Tuning an antibody against a Prevotellaceae helicase-associated domain

The target was a helicase-associated domain-containing protein from Prevotellaceae, possibly just one domain of it: MATVNETKWLTKYQQLKDYVEQHHQLPDKKKVENRGLLNWWKYNKKLAKLDKLSEEKLRMLQELSDSRIIKSDKKALFL

The starting binder was an antibody Fv: VH: QVQLVQSGAEVKKPGASVKVSCKAFGYTFTYYHIHWVRQAPGQGLEWVGWINPRRGRTNYAQKFQGRVTMTRDTSISTAYMELSRLRSDDTAVYYCARSTFLNFPFRIWGQGTMVTVSS VL: DIQMTQSPSSVSASVGDRVTIACRASESIDDELNWYQQRPGKAPQLLIYAADILESGVPSRFSGSGSGTDFTLTINSLQPEDFATYYCQQDDSSTVTFGGGTKLEIK

A model of the two together, with the target as the first chain:
Amino acid sequence: MATVNETKWLTKYQQLKDYVEQHHQLPDKKKVENRGLLNWWKYNKKLAKLDKLSEEKLRMLQELSDSRIIKSDKKALFL
Amino acid sequence: QVQLVQSGAEVKKPGASVKVSCKAFGYTFTYYHIHWVRQAPGQGLEWVGWINPRRGRTNYAQKFQGRVTMTRDTSISTAYMELSRLRSDDTAVYYCARSTFLNFPFRIWGQGTMVTVSS
Amino acid sequence: DIQMTQSPSSVSASVGDRVTIACRASESIDDELNWYQQRPGKAPQLLIYAADILESGVPSRFSGSGSGTDFTLTINSLQPEDFATYYCQQDDSSTVTFGGGTKLEIK
């Protein structure tokens, strides 16, 4: 069962994933409405750098990061 | 005891190709990107690209697009960088380095592989 | 791509001196800036990440500062082993960019 903190993390992850799937990039830092998602992403990057992020979350974030760079190749791998 | 061990020095003629290997020890190979960074004699560091070993996805610096191919063999925890149509200005030490995903600090570096391109 | 401009390209200093090396990004990278030390004939080694956090095992005479576009590496009380080349590196974008390097030489 996911804890309250794990559920909050997954909710933010899903919001960012939805954004990246729609726009094929991270949220623009110049738009106020995007700051929460972008800050969440940067916070998790820092946790990863500090070795404070679980292996599962690292893999999820890595897949998300890769999807913004190689969009067409990722869709092709779907087949 | 995490480490990256690279193949030995290479001497090539212009127009040839070179394939450098980077074997990973002490960690789960498929969990981390492998980056390739080169350094010409007396020059700075130049990023060549990365490979995600899990599915073999790559991202190359624009300068190398079309000449570099990065691959891996997960059964032996080894990444490869092949550079084709070599020129004299490709003479450099080629390093592999590990990161969790794109742009994380490179905490683990291979020892470097000298590639010399001369006629 | 984010360009990294490093200055000076070289500096001469004596053991015990304080040295400051600058790195400027072409656009804001918040605190996503790393510093590496490279001794002759060796692979680079991480010194500082996230602009100001020392990597494990790095002596406290090294410090980093800055955010946004302007970053500084400071070495207090230089030791003989500190004579090396130093590189900054951004990790905010999908590509990797290094500064041009600063060679620190014994005076």

Antibody residues carry the prefix H: (heavy chain) or L: (light chain), and target residues have none. Numbering is sequential along each chain.

The site was mostly helical. The light chain faced a positive patch of Lys29, Lys42, Lys45, Lys46 and Lys49. The CDR-H3 loop lay against Trp41, Ala48, Leu58 and Leu61, while CDR-H2 met Glu63, Asp66 and Ile70. All structures and outcomes here came from a structural model, so they are plausible predictions that no experiment has checked. Each step mutated the baseline, the best design up to that point.

1. The first step combined H:Leu102→His, H:Arg107→Ala and L:Asp31→Trp. The leucine had grazed Ser65, the arginine had hydrogen-bonded to the Lys49 backbone, and the aspartate had formed a salt bridge with Lys46. The predicted effect was negative. The variant could not be placed reliably, so losing those polar contacts is only a possible cause.

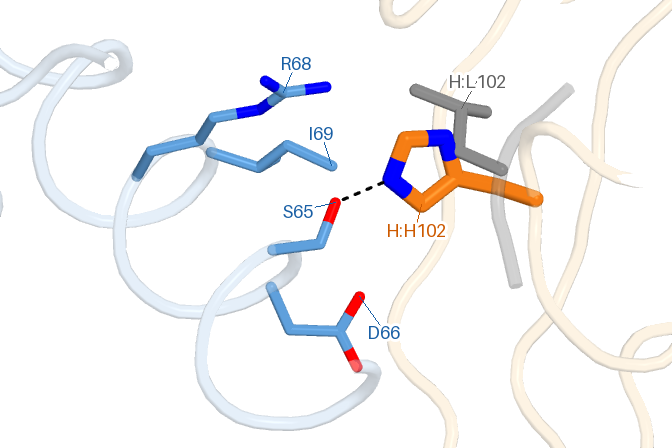
H:Leu102→His near Ser65, Asp66 and Arg68, with the old side chain gray, the new one orange and target residues blue. The close-ups each come from a single predicted structure, whose polar contacts are dashed; a bond that most other predictions lack is treated as absent in the text.

2. Next came H:Arg54→Lys, H:Thr100→Leu and L:Ser94→Met. The arginine had paired with Glu63 while sitting near the like-charged Arg59, the threonine had rested on Leu58, and the serine had brushed Arg68. This design scored above the baseline and replaced it. H:Lys54 kept the salt bridge without crowding Arg59, H:Leu100 kept Leu58 and added a backbone hydrogen bond to Gln62, and L:Met94 reached Ile70. Less repulsion and more nonpolar contact may both have helped, though no mutation was tested alone.

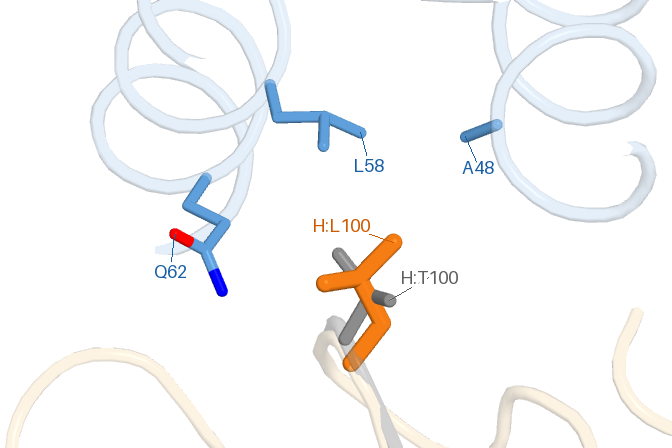
H:Thr100→Leu beside Ala48, Leu58 and Gln62.

3. H:Arg107→Leu changed only the residue bonded to the Lys49 backbone. It was predicted to be harmful. Leucine found no lasting contact, probably because its shorter, nonpolar side chain cannot donate a hydrogen bond.

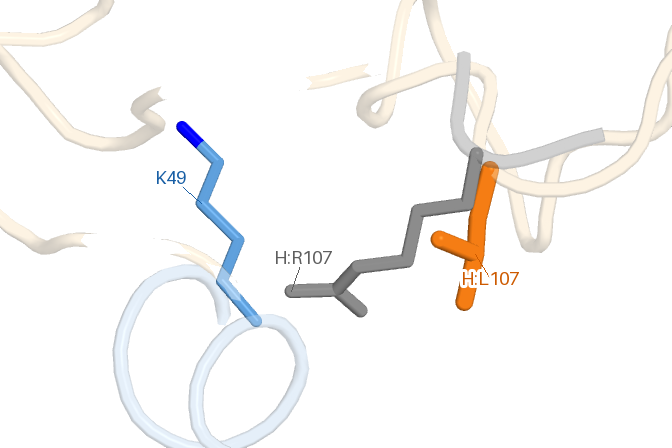
H:Arg107→Leu beside Lys49.

4. H:Asn59→Phe put a ring where asparagine had leaned on Ile70. The variant scored below the baseline. Phenylalanine met Ile69 instead, L:Met94 left Ile70, and H:Arg57 lost its links to Asp73 and the Arg68 backbone. The extra bulk seems to have disturbed its neighbors.

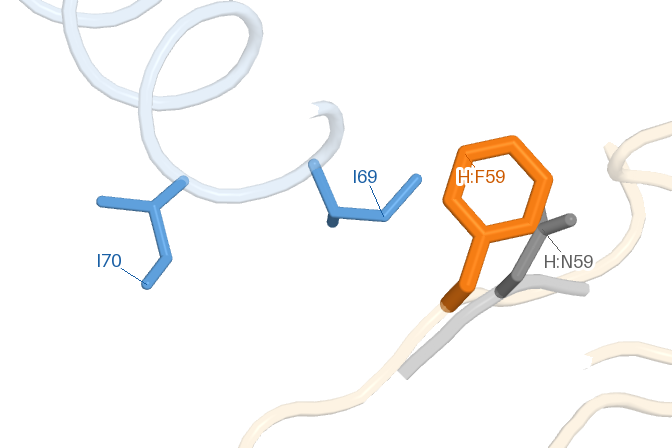
H:Asn59→Phe with Ile69 and Ile70.

5. H:Asn52→Arg replaced a neutral hydrogen-bond partner of Asp66. The predicted effect was positive, and the mutation was kept. Arginine lay against Asp66 and formed a salt bridge with it, so matching the target's charge was the likely benefit. Elsewhere, H:Asn103 and L:Asp91 gained polar contacts with Lys45.

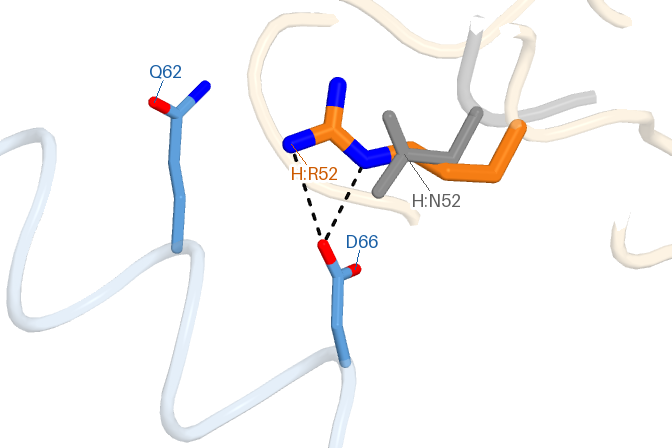
H:Asn52→Arg near Gln62 and Asp66.

6. H:Trp50→Arg, H:Arg52→Thr and L:Ser28→Arg altered residues that had touched Ile70, Asp66 and Lys29, respectively. Together they were predicted to be very harmful. The pose shifted, H:Arg50 had no stable partner, H:Thr52 touched Asp66 without a salt bridge, and L:Arg28 only skimmed Lys29. Lost packing, a lost charge pair and repulsion from the lysine could each have contributed.

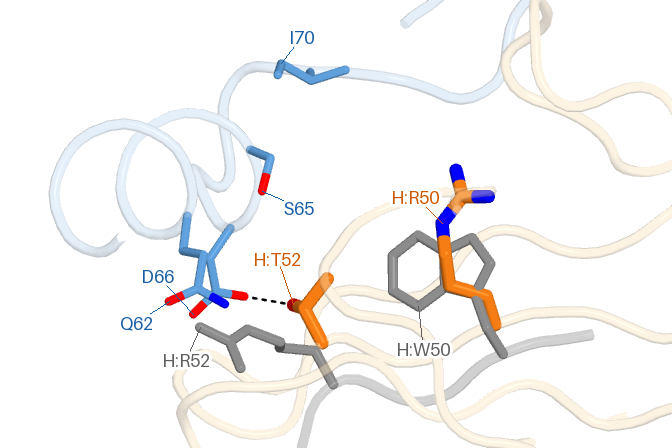
H:Arg52→Thr and H:Trp50→Arg near Gln62, Asp66 and Ile70.

7. H:Arg57→Trp was paired with L:Asp91→Trp. The arginine had engaged Ile70, Asp73 and the backbones of Asp66 and Arg68, while the aspartate had bridged Lys45 and Lys49. The pair scored far below the baseline and gave no trustworthy pose. Bulky neutral rings presumably could not stand in for these charged networks.

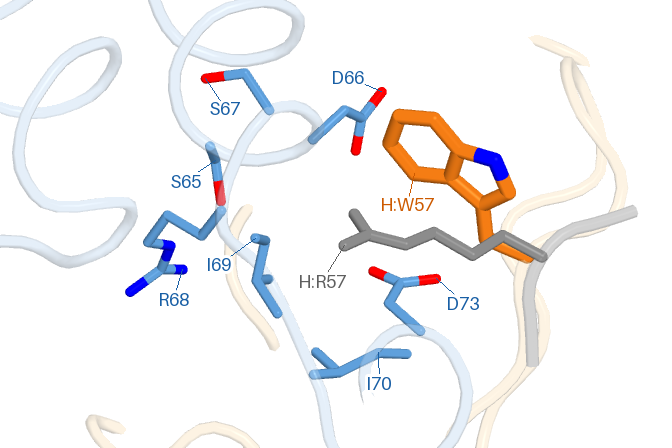
H:Arg57→Trp, laid onto the earlier design's pose, near Asp66, Arg68, Ile70 and Asp73.

8. H:Arg57→Tyr changed the same arginine, while L:Asp31→Trp replaced the partner of Lys46. The predicted effect was strongly negative. Tyrosine hardly reached Ile70 and Asp73, and both H:Trp50 and H:Asn59 came off Ile70. L:Trp31 lay against Lys42 and Lys46, but that apparently did not repay the lost salt bridges and packing.

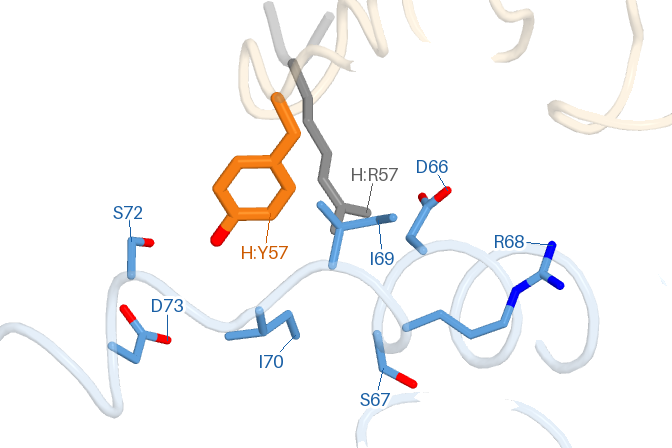
H:Arg57→Tyr near Asp66, Arg68, Ile70 and Asp73.

9. H:His33→Arg and H:Arg52→Asn changed two neighbors of Asp66, the first in faint contact and the second salt-bridged to it. The result scored below the baseline. H:Arg33 took over the salt bridge and H:Asn52 hydrogen-bonded to Asp66, but H:Asn103 lost its bonds to Lys45 and Arg68. This suggests that it mattered which position supplied the charge.

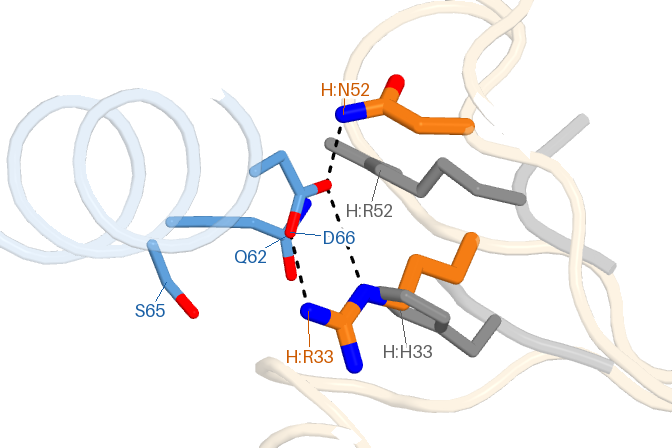
H:Arg52→Asn and H:His33→Arg with Gln62, Ser65 and Asp66.

10. H:Phe101→His swapped the ring nestled against Lys45, Leu58, Leu61 and Gln62. It was predicted to be very harmful. Of those partners histidine kept only Gln62, adding a hydrogen bond to its backbone. A smaller, polar ring was probably a poor match for this largely nonpolar surface.

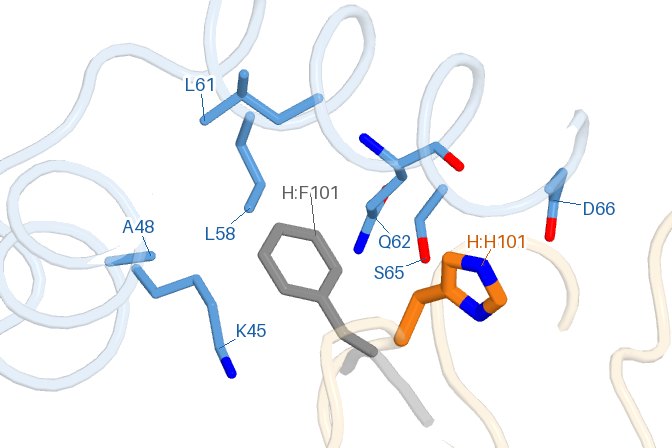
H:Phe101→His among Lys45, Leu58, Leu61 and Gln62.

11. H:Phe101→Ile changed that ring again, alongside H:Arg107→Asn and L:Asp31→Ser, at the contacts with the Lys49 backbone and Lys46. This design scored far below the baseline. Isoleucine touched only Gln62, and neither asparagine nor serine held a contact. Being nonpolar may not be enough at H:101, although the other losses cloud that reading.

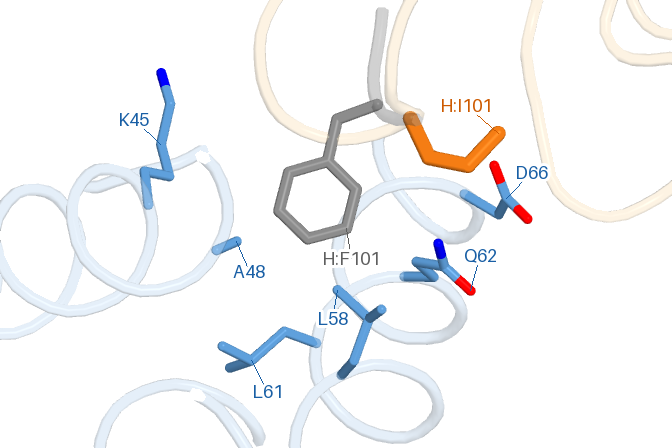
H:Phe101→Ile among Lys45, Leu58, Leu61 and Gln62.

12. This step made H:His33→Ser, H:Pro105→Leu and L:Glu32→Asp. The histidine had grazed Asp66, the proline had rested on Lys49, and the glutamate had touched Lys42 and paired with Lys45. The set was predicted to be harmless but no real gain, so the baseline stayed. Neither new heavy-chain residue held a contact, whereas L:Asp32 formed salt bridges with Lys42, Lys45 and Lys49. Gains and losses may have canceled.

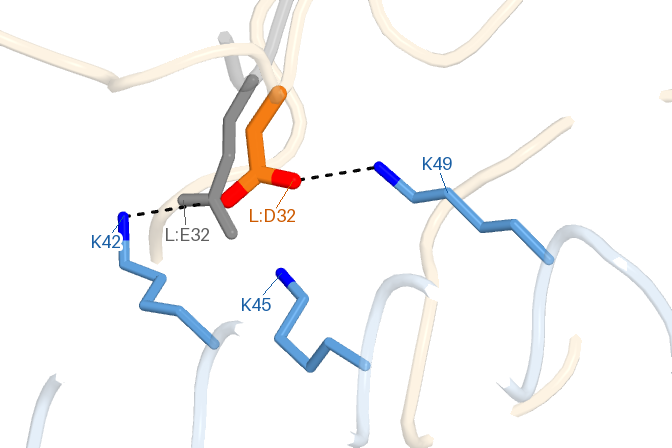
L:Glu32→Asp with Lys42, Lys45 and Lys49.

13. H:Phe104→Tyr came with L:Asp92→Tyr. The phenylalanine had covered Lys45, Ala48 and Lys49, and the aspartate had paired with Lys29 and Lys42. The predicted effect was strongly negative, and the pose was uncertain. Removing an acid from the lysine patch or forcing a hydroxyl into a snug contact could be responsible.

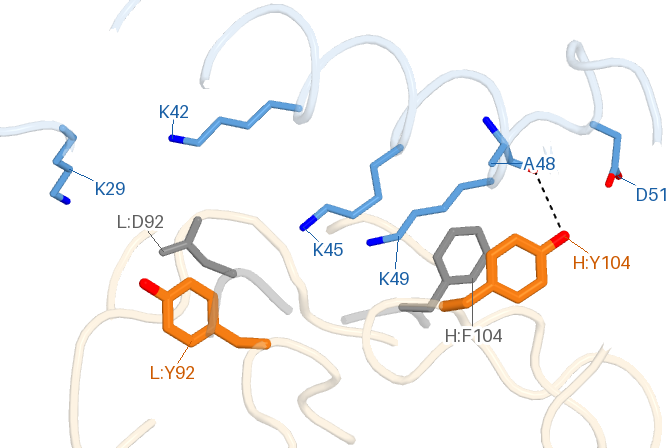
H:Phe104→Tyr and L:Asp92→Tyr near Lys29, Lys42, Lys45, Ala48 and Lys49.

14. H:Arg55→Asn replaced a residue with no regular partner, and L:Ser28→Glu one whose backbone bonded to Lys29. The pair was predicted to be helpful and became the baseline. Direct contacts at both positions were unchanged and do not explain the result. Elsewhere, H:Phe101 gained Ala48 and L:Glu32 paired with Lys49. A more negative antibody may simply have suited this lysine-rich site.

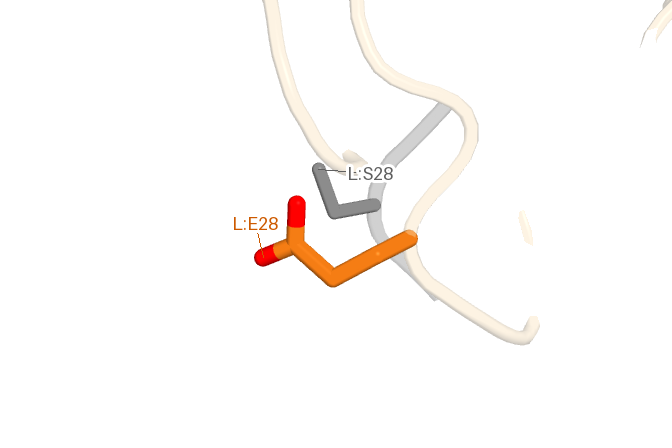
L:Ser28→Glu, with no target residue close enough to be drawn.

15. H:His33→Arg was combined with L:Ile53→Tyr. By now the histidine touched Gln62 and hydrogen-bonded to Asp66, while the isoleucine sat on Leu50. The variant scored far below the baseline. Arginine paired with Asp66 and tyrosine touched Lys46 and Leu50, but H:Phe101 lost Ala48 and L:Glu32 lost its salt bridge to Lys42. The larger side chains may have unsettled the wider fit.

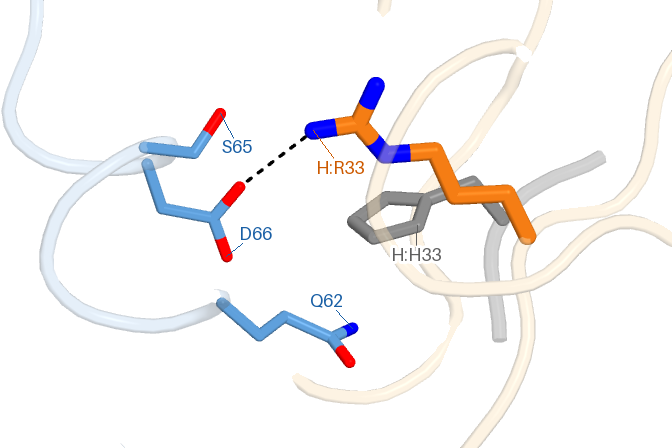
H:His33→Arg near Gln62, Ser65 and Asp66.

16. H:Phe101→His was tried on the newer baseline, where the ring touched Trp41, Lys45, Ala48, Leu61 and Gln62. Its predicted effect was again strongly negative. Histidine kept Gln62 and hydrogen-bonded to Ser65, and as in step 10, H:Asn103 lost its bonds to Lys45 and Arg68. The phenylalanine probably both filled the nonpolar patch and positioned its loop.

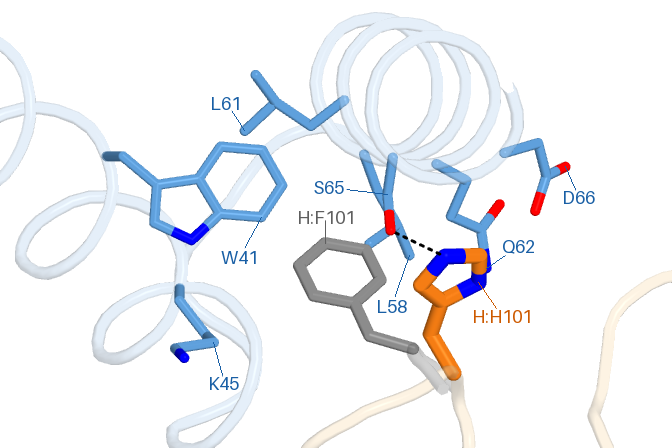
H:Phe101→His among Trp41, Lys45, Leu61, Gln62 and Ser65.

17. H:Phe101→Tyr added a hydroxyl to that ring, H:Arg107→Glu reversed the charge at the Lys49 backbone, and L:Asp91→Asn neutralized a partner of Lys45 and Lys49. The combination was predicted to be very harmful, and no dependable pose emerged. A buried hydroxyl, a missing hydrogen-bond donor and lost salt bridges are all candidate causes.

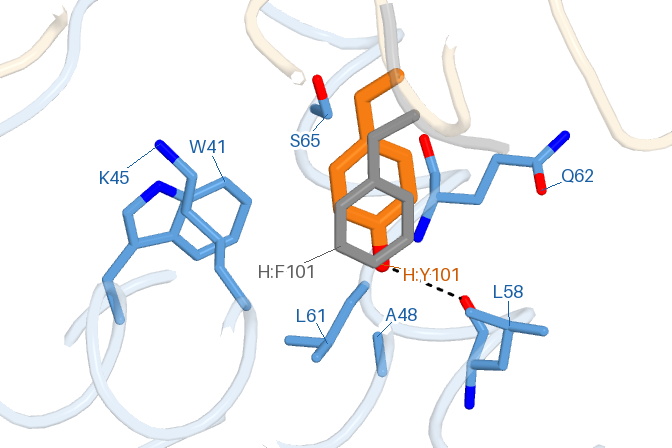
H:Phe101→Tyr among Trp41, Lys45, Ala48, Leu61 and Gln62.

The best design came from step 14 and scored far above the start, with a confidently modeled interface. It carried H:Asn52→Arg, H:Arg54→Lys, H:Arg55→Asn, H:Thr100→Leu, L:Ser28→Glu and L:Ser94→Met.

Its sequence was: VH: QVQLVQSGAEVKKPGASVKVSCKAFGYTFTYYHIHWVRQAPGQGLEWVGWIRPKNGRTNYAQKFQGRVTMTRDTSISTAYMELSRLRSDDTAVYYCARSLFLNFPFRIWGQGTMVTVSS VL: DIQMTQSPSSVSASVGDRVTIACRASEEIDDELNWYQQRPGKAPQLLIYAADILESGVPSRFSGSGSGTDFTLTINSLQPEDFATYYCQQDDSMTVTFGGGTKLEIK

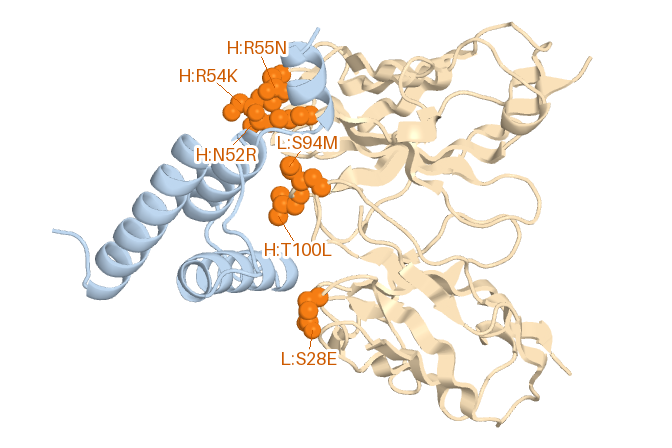
The final complex, with the target pale blue, the binder pale orange and side chains that differ from the start as orange spheres.

For this target, the predictions favor a binder that matches three neighboring surfaces. Opposite the lysine patch, they favor acids, as at L:30, L:31, L:32, L:91 and L:92. In the middle, they favor phenylalanine at H:101 against Trp41, Ala48 and Leu61, supported by nonpolar H:Leu100 and H:Phe104, with H:Arg107 reaching the Lys49 backbone. Opposite Glu63, Asp66 and Asp73, they favor long positive side chains at H:52, H:54 and H:57, while H:Trp50, H:Asn59 and L:Met94 surround Ile70.

The evidence is cleanest at H:52, H:59, H:101 and H:107, which were each mutated alone. The predictions argue against histidine at H:101, a bulky ring at H:59 and giving up the arginine at H:107. Less directly, they disfavor arginine at H:33 and trading salt-bridging residues for aromatic ones, even where the ring finds new contacts.